# Designing a minibinder against sigma-70

A tyrosine, flanked by a phenylalanine and a leucine, marks a largely helical, hydrophobic site on the RNA polymerase subunit sigma-70 from Gammaproteobacteria. The binder is a 63-residue miniprotein that faces it with two helices. All structures and outcomes here are computational predictions, not experimental measurements.

Target: MEQAKIELLVMDAKQADEQAFTLLFQHFNPGLLRFAYKISKNEQLTHDAVQNAWIKITKSLKNLQDPRAFKSWAYQATRWQTLDLVKQQAKESALQVDEPVEALAQVKNENDGLLLHHINELPDIDKHTIHLFYLEQMSLQEVSLVLEIPIGTVKSRLNRARKLLKQKIAKVN

Starting binder: MNIKKSIKDRLYKMVLEAIVEVMELVEQGEMDPKQGRMAFKYLIEIAKNGNEDKLEKFLSILQ

Predicted starting complex, target first:
């Protein structure tokens, strides 16, 4: 879907056009789910976070000044909802010794997961930056907005992620 | 030793090397960021599918 079409859909959705909102949902929802999962590593929490993000987007869309910012704004909302639920779950799990995290840590198909495993082993700040820029196809400015960091910081995190991945190559037989 | 696993491990190493090279070219301004992001995603799919032929074609284009 072209950027110009996205902007028109955002303008229509701001005027409560339900079909325009449905098309925005269908276009962006898969990426929001991928990003929330990258943060949470929990399927149910991911779905809850993205659902919460869409509720907030629906209520606040009329306040979005620039339709061109919709993508960054939707991913930012998703990030906030995901981090909030992860924090809430961690607090509840501290009261109950439970091992749902072990299911997320298991790599059952090592060949399919080897490359993603190396990316997933990066520090969270580098991992999320490389995901947004390279896997979600965001510009430096868009990543800067989603993560709420300067563009220079986005660039340095991408450079560090590259160096860390290069080091892992030396350990692969 | 499992020959199929050894071949897949070599493929993944080559894909990871290609990904790092793409990232480096984008950082240096020698590759357009949009092309670099597409190449990154393409290399991830090659690794998932174990497609050595597509990797070789990609590397020949990359020089």
């Amino acid at each position: 879907m072209e950027q110009a079409k996205i902007e028109l859909l955002v303008m229509d959705a701001k005027q409560a056009d339900e079909q325009a909102f449905t098309l925005l949902f269908q276009h962006f929802n898969p990426g929001l789910l991928r990003f929330a999962y990258k943060i949470s590593k929990n399927e149910q929490l991911t779905h809850d976070a993205v659902q919460n993000a869409w509720i907030k987007i629906t209520k606040s869309l009329k306040n979005l000044q620039d339709p061109r910012a919709f993508k960054s704004w939707a991913y930012q909302a998703t990030r906030w909802q995901t981090l909030d639920l992860v924090k809430q779950q961690a607090k509840e799990s501290a009261l109950q010794v439970d091992e749902p995290v072990e299911a997320l840590a298991q790599v059952k198909n090592e060949n399919d997961g080897l490359l993603l495993h190396h990316i997933n082993e990066l520090p969270d700040i580098d991992k999320h930056t490389i995901h947004l820029f390279y896997l979600e196809q965001m510009s430096l400015q868009e990543v800067s907005l989603v993560l709420e960091i300067p563009i220079g910081t986005v660039k340095s995190r991408l450079n560090r992620a590259r160096k860390l991945l290069k080091q892992k190559i030396a350990k692969v037989n | 030793m499992n020959i199929k696993k050894s071949i897949k491990d070599r493929l993944y190493k080559m894909v990871l090397e290609a990904i790092v090279e793409v990232m480096e070219l984008v950082e240096q301004g020698e590759m357009d960021p949009k092309q670099g992001r597409m190449a990154f995603k393409y290399l991830i799919e090659i690794a998932k599918n174990g497609n050595e032929d597509k990797l070789e074609k990609f590397l020949s284009i990359l020089q």

Residues numbered above 100, such as that tyrosine, Tyr134, belong to the target; all others belong to the binder. Each design is built on and compared with the reference, the best binder so far, whose place it takes only by scoring higher.

## Design 1

Problem: How does the starting binder respond to M23W/F40L, one replacement in each helix?

Solution: It scores far below the reference, and no reliable complex emerges. Met23 lay against the target's Ile130, Tyr134 and Arg162, while Phe40 covered Ile119, Ile130, Tyr134 and Leu135. Tryptophan may crowd this patch and leucine may underfill it, but their effects cannot be separated.

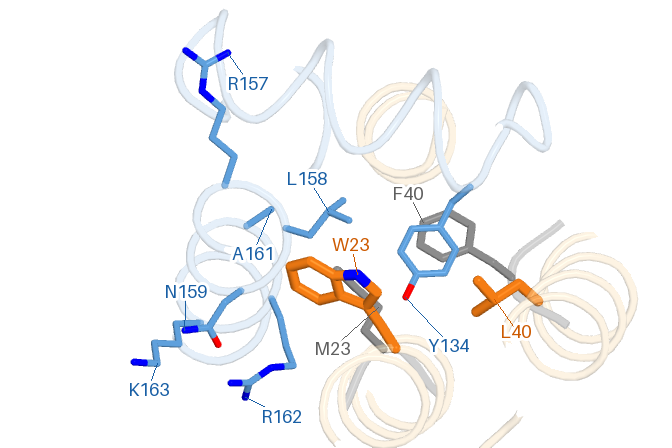
M23W/F40L overlaid on the earlier pose near Tyr134 and Arg162, with old side chains gray, new ones orange and target residues blue. These views use one predicted model apiece and draw its polar contacts as dashes; the text follows the consensus of the predictions, so the two can differ.

## Design 2

Problem: What follows when K13Y/K34E removes a lysine from each helix?

Solution: Predicted binding is essentially unchanged. Tyr13 keeps the lysine's contact with Val172 but loses Ile169, and position 34 only grazes Gln137 with either charge. Neither lysine seems essential.

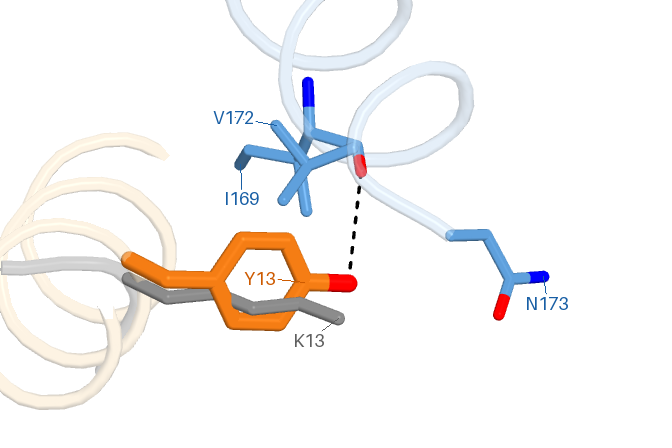
K13Y beside the target's Ile169, Val172 and Asn173.

## Design 3

Problem: V15A/G36M shrinks a side chain in helix 1 and adds one in helix 2. What happens?

Solution: The calculation strongly disfavors the pair and cannot place the binder with confidence. Val15 only brushed Leu115, and Gly36 only brushed Tyr134. A glycine so near the target's ring may leave no room for methionine, though the alanine could also contribute.

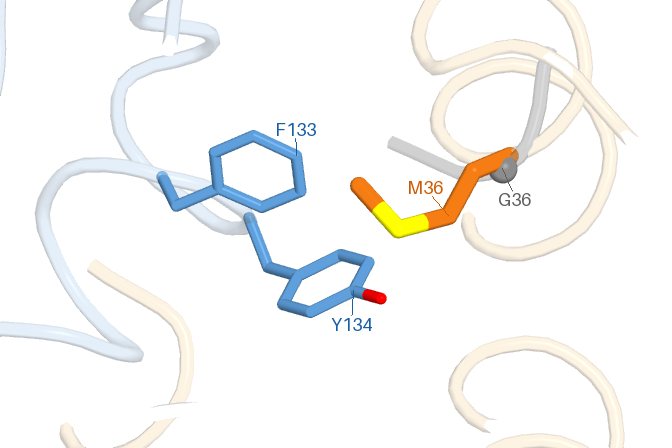
G36M overlaid on the earlier pose near the target's Phe133 and Tyr134.

## Design 4

Problem: What comes of V15G/K48D, which strips a helix 1 side chain and reverses a helix 2 charge?

Solution: Computed binding goes up, making this the new reference. Lys48 scarcely reached Asp112, whereas Asp48 rests against Gly113 and hydrogen-bonds to the backbone of Leu114 and Leu115. A short carboxylate suits exposed backbone NH groups, which plausibly explains the gain. Gly15 remains marginal to the interface, and its acceptance casts more suspicion on Met36 in Design 3.

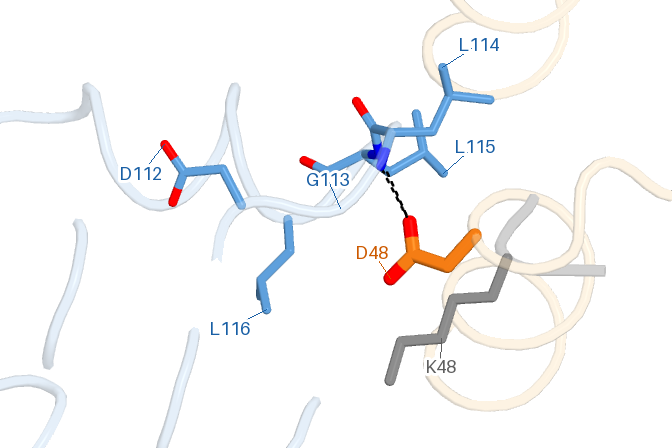
K48D beside the target stretch from Asp112 to Leu116.

## Design 5

Problem: E24N/I44V shortens a side chain in each helix. Does it matter?

Solution: The design scores about level with the reference. Asn24 largely withdraws from Arg162, which Glu24 touched, while Val44 keeps Leu115 and adds Leu116. A smaller branched hydrophobe appears adequate against these leucines.

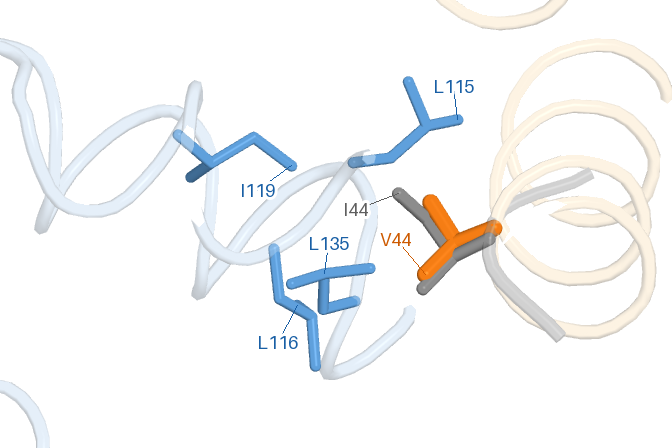
I44V among the target's Leu115, Leu116, Ile119 and Leu135.

## Design 6

Problem: How does L16F/R37K fare, with a ring in helix 1 and a different cation in helix 2?

Solution: It is expected to reduce affinity. Leu16 met His118, Lys168 and Ile169; Phe16 gives up Lys168 but adds Leu115 and Leu165. Lys37 preserves most of the arginine's contacts around Phe133, Tyr134 and Gln137. The contacts offer no clear cause, although the ring may fit awkwardly, since neighboring Lys13 loses Ile169.

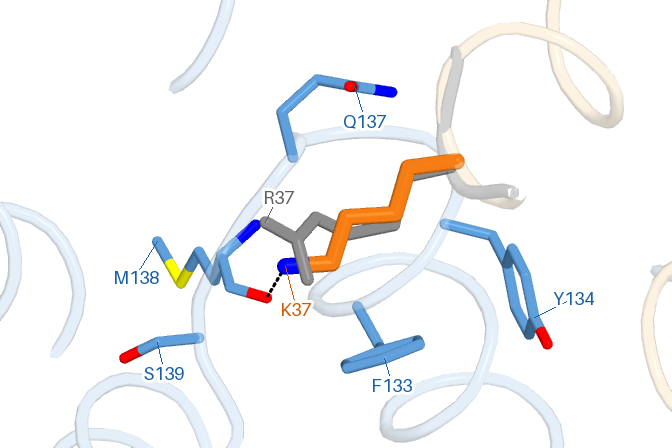
R37K near the target's Phe133, Tyr134, Gln137 and Met138.

## Design 7

Problem: What about L16I/R37S at the same two positions?

Solution: Computed binding holds steady. Ile16 sits against Leu115, Leu165 and Ile169. Ser37 loses the arginine's reach to Phe133 and Met138 but hydrogen-bonds to the Tyr134 backbone, while the binder's Val26 and Pro33 settle against Phe133. A long cation at position 37 therefore seems dispensable.

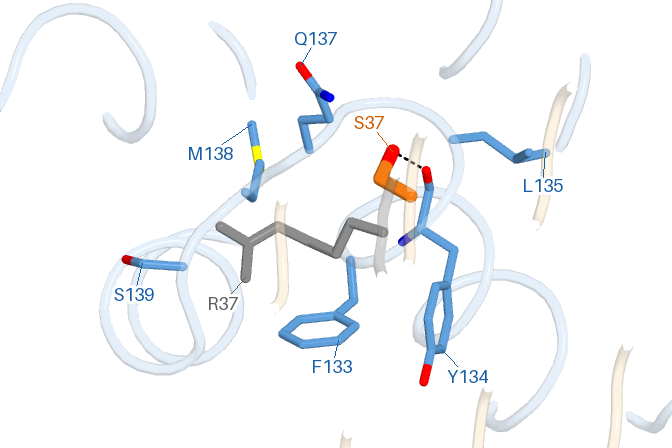
R37S near the target's Phe133, Tyr134 and Gln137.

## Design 8

Problem: What is the effect of L43F/D48P, both in helix 2?

Solution: Predicted binding is reduced. Pro48 makes no lasting target contact, so the aspartate's hydrogen bonds to Leu114 and Leu115 vanish. Phe43, like the leucine before it, hardly reaches Leu115, and the binder's Ile19 and Ala47 slip off that residue. Losing the polar anchor is a likely cause, though Phe43 may share responsibility.

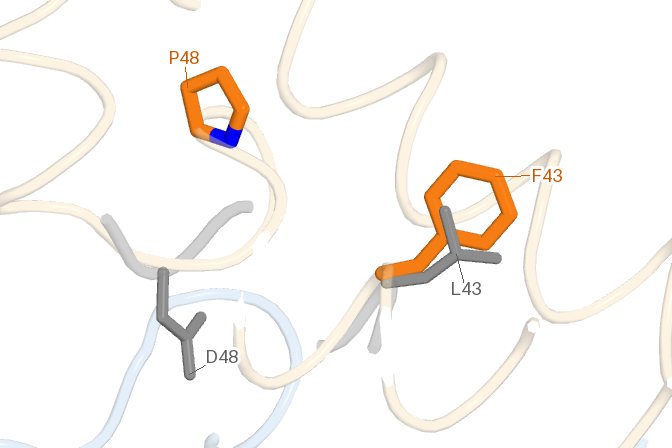
L43F/D48P with the old binder overlaid on the new pose, and no target residue near enough to draw.

## Design 9

Problem: Does L16M/F40L, with an aliphatic replacement in each helix, alter the result?

Solution: It scores below the reference. Met16 trades Lys168 for Leu115 and Leu165. Leu40 retains only Tyr134, abandoning Ile119, Ile130 and Leu135. Leucine probably cannot span the patch as phenylalanine does, which fits Design 1, although F40L is isolated in neither.

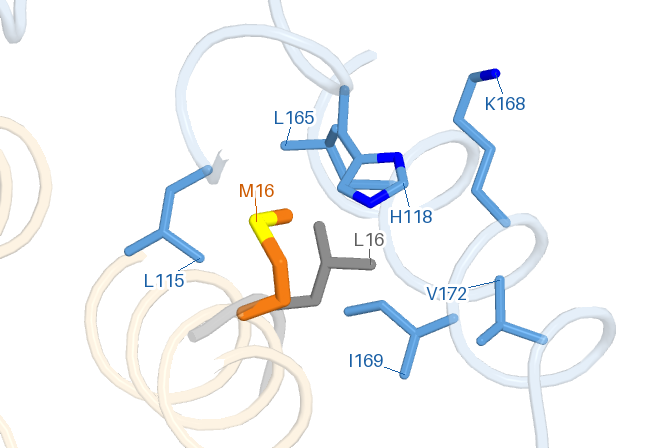
L16M among the target's Leu115, His118, Leu165 and Ile169.

## Design 10

Problem: How does helix 2 take L43F/D48T?

Solution: Computed binding goes down sharply. Thr48 touches Gly113 and Leu116 without reproducing the aspartate's backbone hydrogen bonds, and Ile19 again leaves Leu115. Only position 48 differs from Design 8, but the contacts do not explain why threonine does worse than proline.

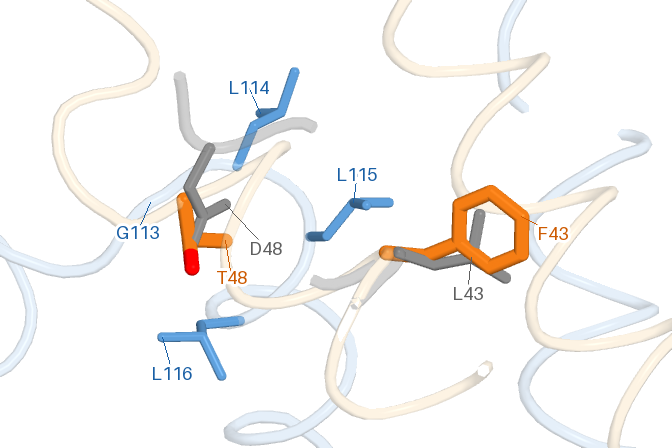
L43F/D48T near the target's Gly113, Leu114, Leu115 and Leu116.

## Design 11

Problem: In helix 1, E17D/E24R shortens one acid and turns another into a base. What results?

Solution: Predicted binding barely moves. Asp17 still meets Ile169, and Arg24 lies against Arg162 as the glutamate did. Like charges might be expected to repel, but flexible side chains at the rim can presumably point their tips toward solvent.

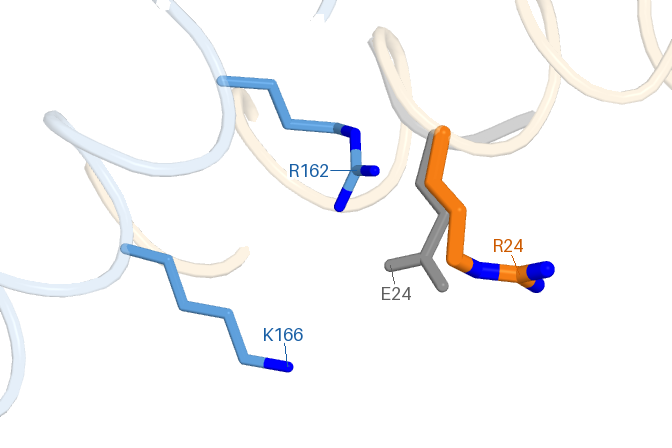
E24R beside the target's Arg162 and Lys166.

## Design 12

Problem: What does D9N/G36H do, neutralizing a helix 1 acid and adding a ring to helix 2?

Solution: The design is heavily disfavored by the calculation. Asp9 only skimmed Val172, while Asn9 gains a hydrogen bond to the Asn173 backbone. His36 finds no stable target partner, where glycine lay close to Tyr134. Both bulky residues tried at position 36 accompany large losses, suggesting that it needs to stay small.

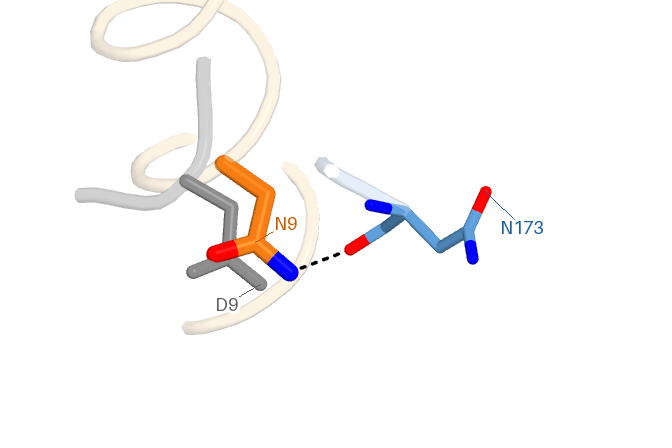
D9N beside the target's Asn173.

## Design 13

Problem: I7K/R37A/K41Q adds a charge to helix 1 and removes two from helix 2. How does it compare?

Solution: Predicted binding is improved, and all three replacements enter the reference. Lys41 only skirted the target, but Gln41 hydrogen-bonds to the backbone of Tyr134 and Leu135 and rests on Leu135. Ala37 keeps Tyr134 and Gln137, while Val26 takes up the arginine's contact with Phe133. Position 7 stays off the interface. The glutamine amide, well suited to backbone carbonyls, is a plausible contributor but is not tested alone.

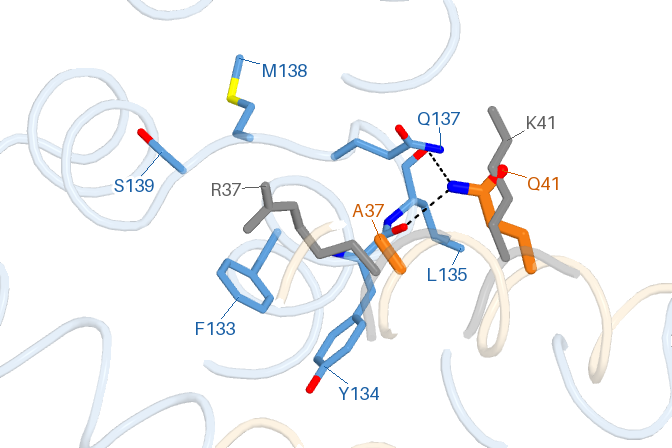
R37A/K41Q near the target's Tyr134, Leu135 and Gln137.

## Design 14

Problem: What is the outcome of D9H/F40R, one replacement in each helix?

Solution: Computed binding drops steeply, with no trustworthy model of the complex. Asp9 touched Val172 at the edge, whereas Phe40 occupied the hydrophobic center. Forcing a charge among Ile119, Ile130 and Leu135 is the likelier problem, because nothing there replaces its lost water.

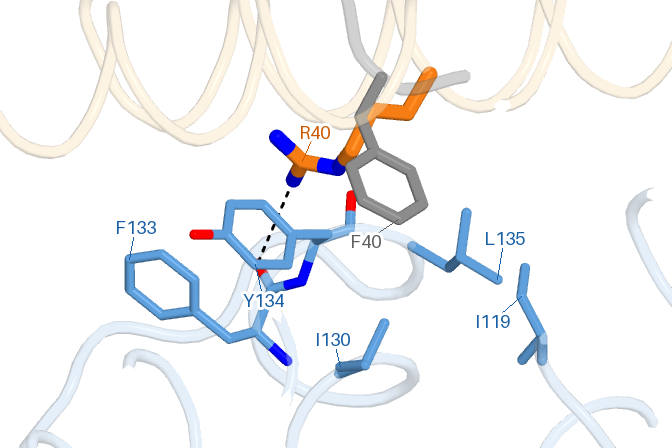
F40R among the target's Ile119, Ile130, Tyr134 and Leu135.

## Design 15

Problem: How does trimming helix 1 with L16V/E24S affect the design?

Solution: It scores much like the reference. Val16 loses Lys168 but holds Leu115, Leu165 and Ile169. Ser24 gives up the salt bridges that Glu24 makes to Arg162 and Lys166 in the current reference. As with asparagine and arginine there, the result suggests that this acid adds little.

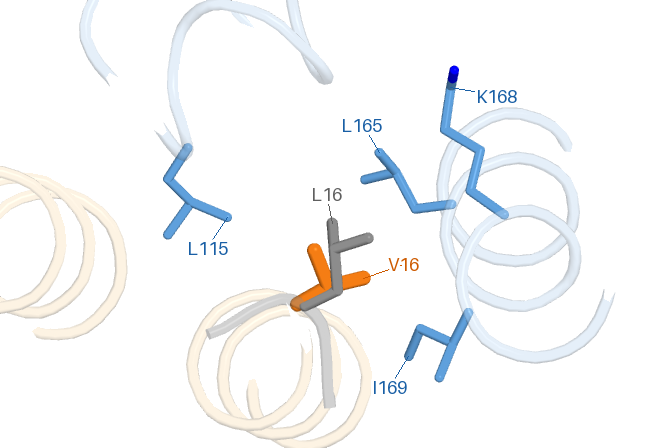
L16V among the target's Leu115, Leu165 and Ile169.

## Design 16

Problem: Y12I/G50Y removes a tyrosine from helix 1 and places one in the loop after helix 2. What follows?

Solution: The pair is expected to enhance affinity and becomes the reference. Ile12 maintains the tyrosine's contacts with Leu114, His118 and Val172. Tyr50 reaches Leu114, where glycine offered nothing. Fuller burial of that target leucine may explain the gain, though either replacement could contribute.

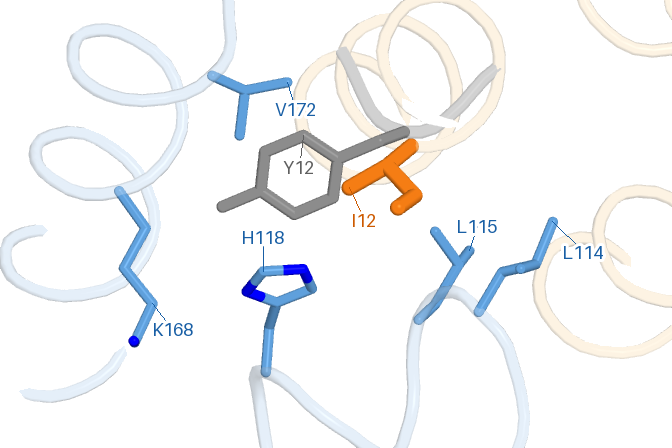
Y12I beside the target's Leu114, His118 and Val172.

## Design 17

Problem: Do the conservative helix 1 replacements K8R/V22I make a difference?

Solution: Predicted binding is about the same. Arg8 leans on Leu114 as lysine did, probably through its aliphatic stem, and Ile22 stays as peripheral to Tyr134 as valine was.

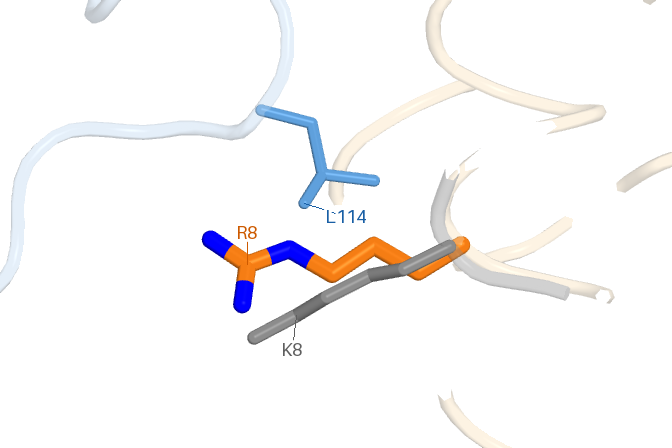
K8R beside the target's Leu114.

## Design 18

Problem: What happens with E17P/Q41Y, a proline in helix 1 and a tyrosine in helix 2?

Solution: The design scores well below the reference, a large loss. Tyr41 has no persistent target contact, forfeiting the glutamine's hydrogen bonds to Tyr134 and Leu135. Pro17 still touches Ile169 but may distort helix 1, since Lys8, Asp9 and Ile12 each lose a partner. Both replacements could be costly.

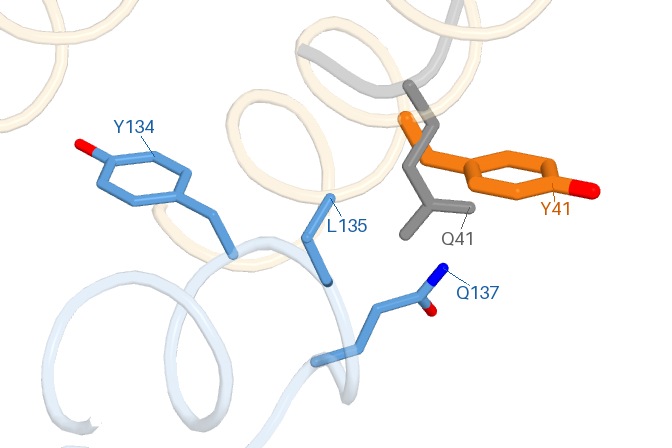
Q41Y near the target's Tyr134, Leu135 and Gln137.

## The resulting binder

Design 16 is the best overall. It carries I7K/Y12I/V15G/R37A/K41Q/K48D/G50Y, scores far above the starting binder, and has a confidently predicted interface.

Final binder: MNIKKSKKDRLIKMGLEAIVEVMELVEQGEMDPKQGAMAFQYLIEIADNYNEDKLEKFLSILQ

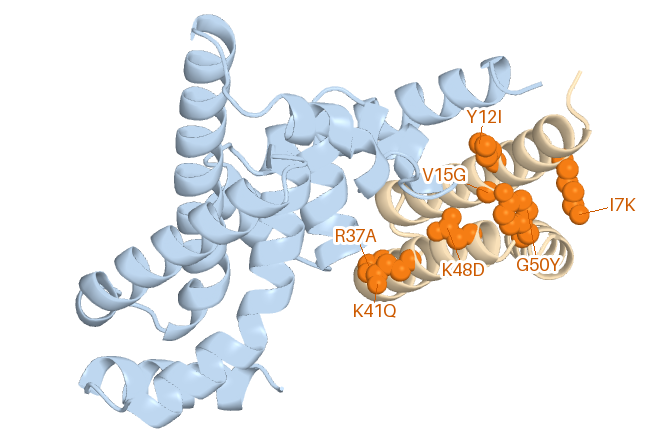
The final complex, with the target pale blue, the binder pale orange and side chains that differ from the start as orange spheres.

## What the predictions favor

The predictions favor a hydrophobic center, with the binder's Phe40 and Met23 against the target's Ile130 and Tyr134. Along helix 1, aliphatic residues at 12, 16, 19 and 20 cover the surface from Leu114 to Val172, with leucine, isoleucine or valine acceptable at 16. Isoleucine or valine at 44 suits Leu115 and Leu116, and Tyr50 adds cover for Leu114.

Around this center, the favored designs use polar side chains that bond to target backbone: Gln41 at Tyr134 and Leu135, and Asp48 at Leu114. Position 37 can be small, and 24 tolerates either charge. Glu27 forms a salt bridge with Arg162, but its importance is untested.

The calculations argue against bulk at 36, leucine or arginine at 40, and loss of the hydrogen bonds at 41 or 48. Tryptophan at 23, phenylalanine at 16 or 43, and proline at 17 also appear only in disfavored designs. Because replacements always come in groups, each of these preferences remains an inference.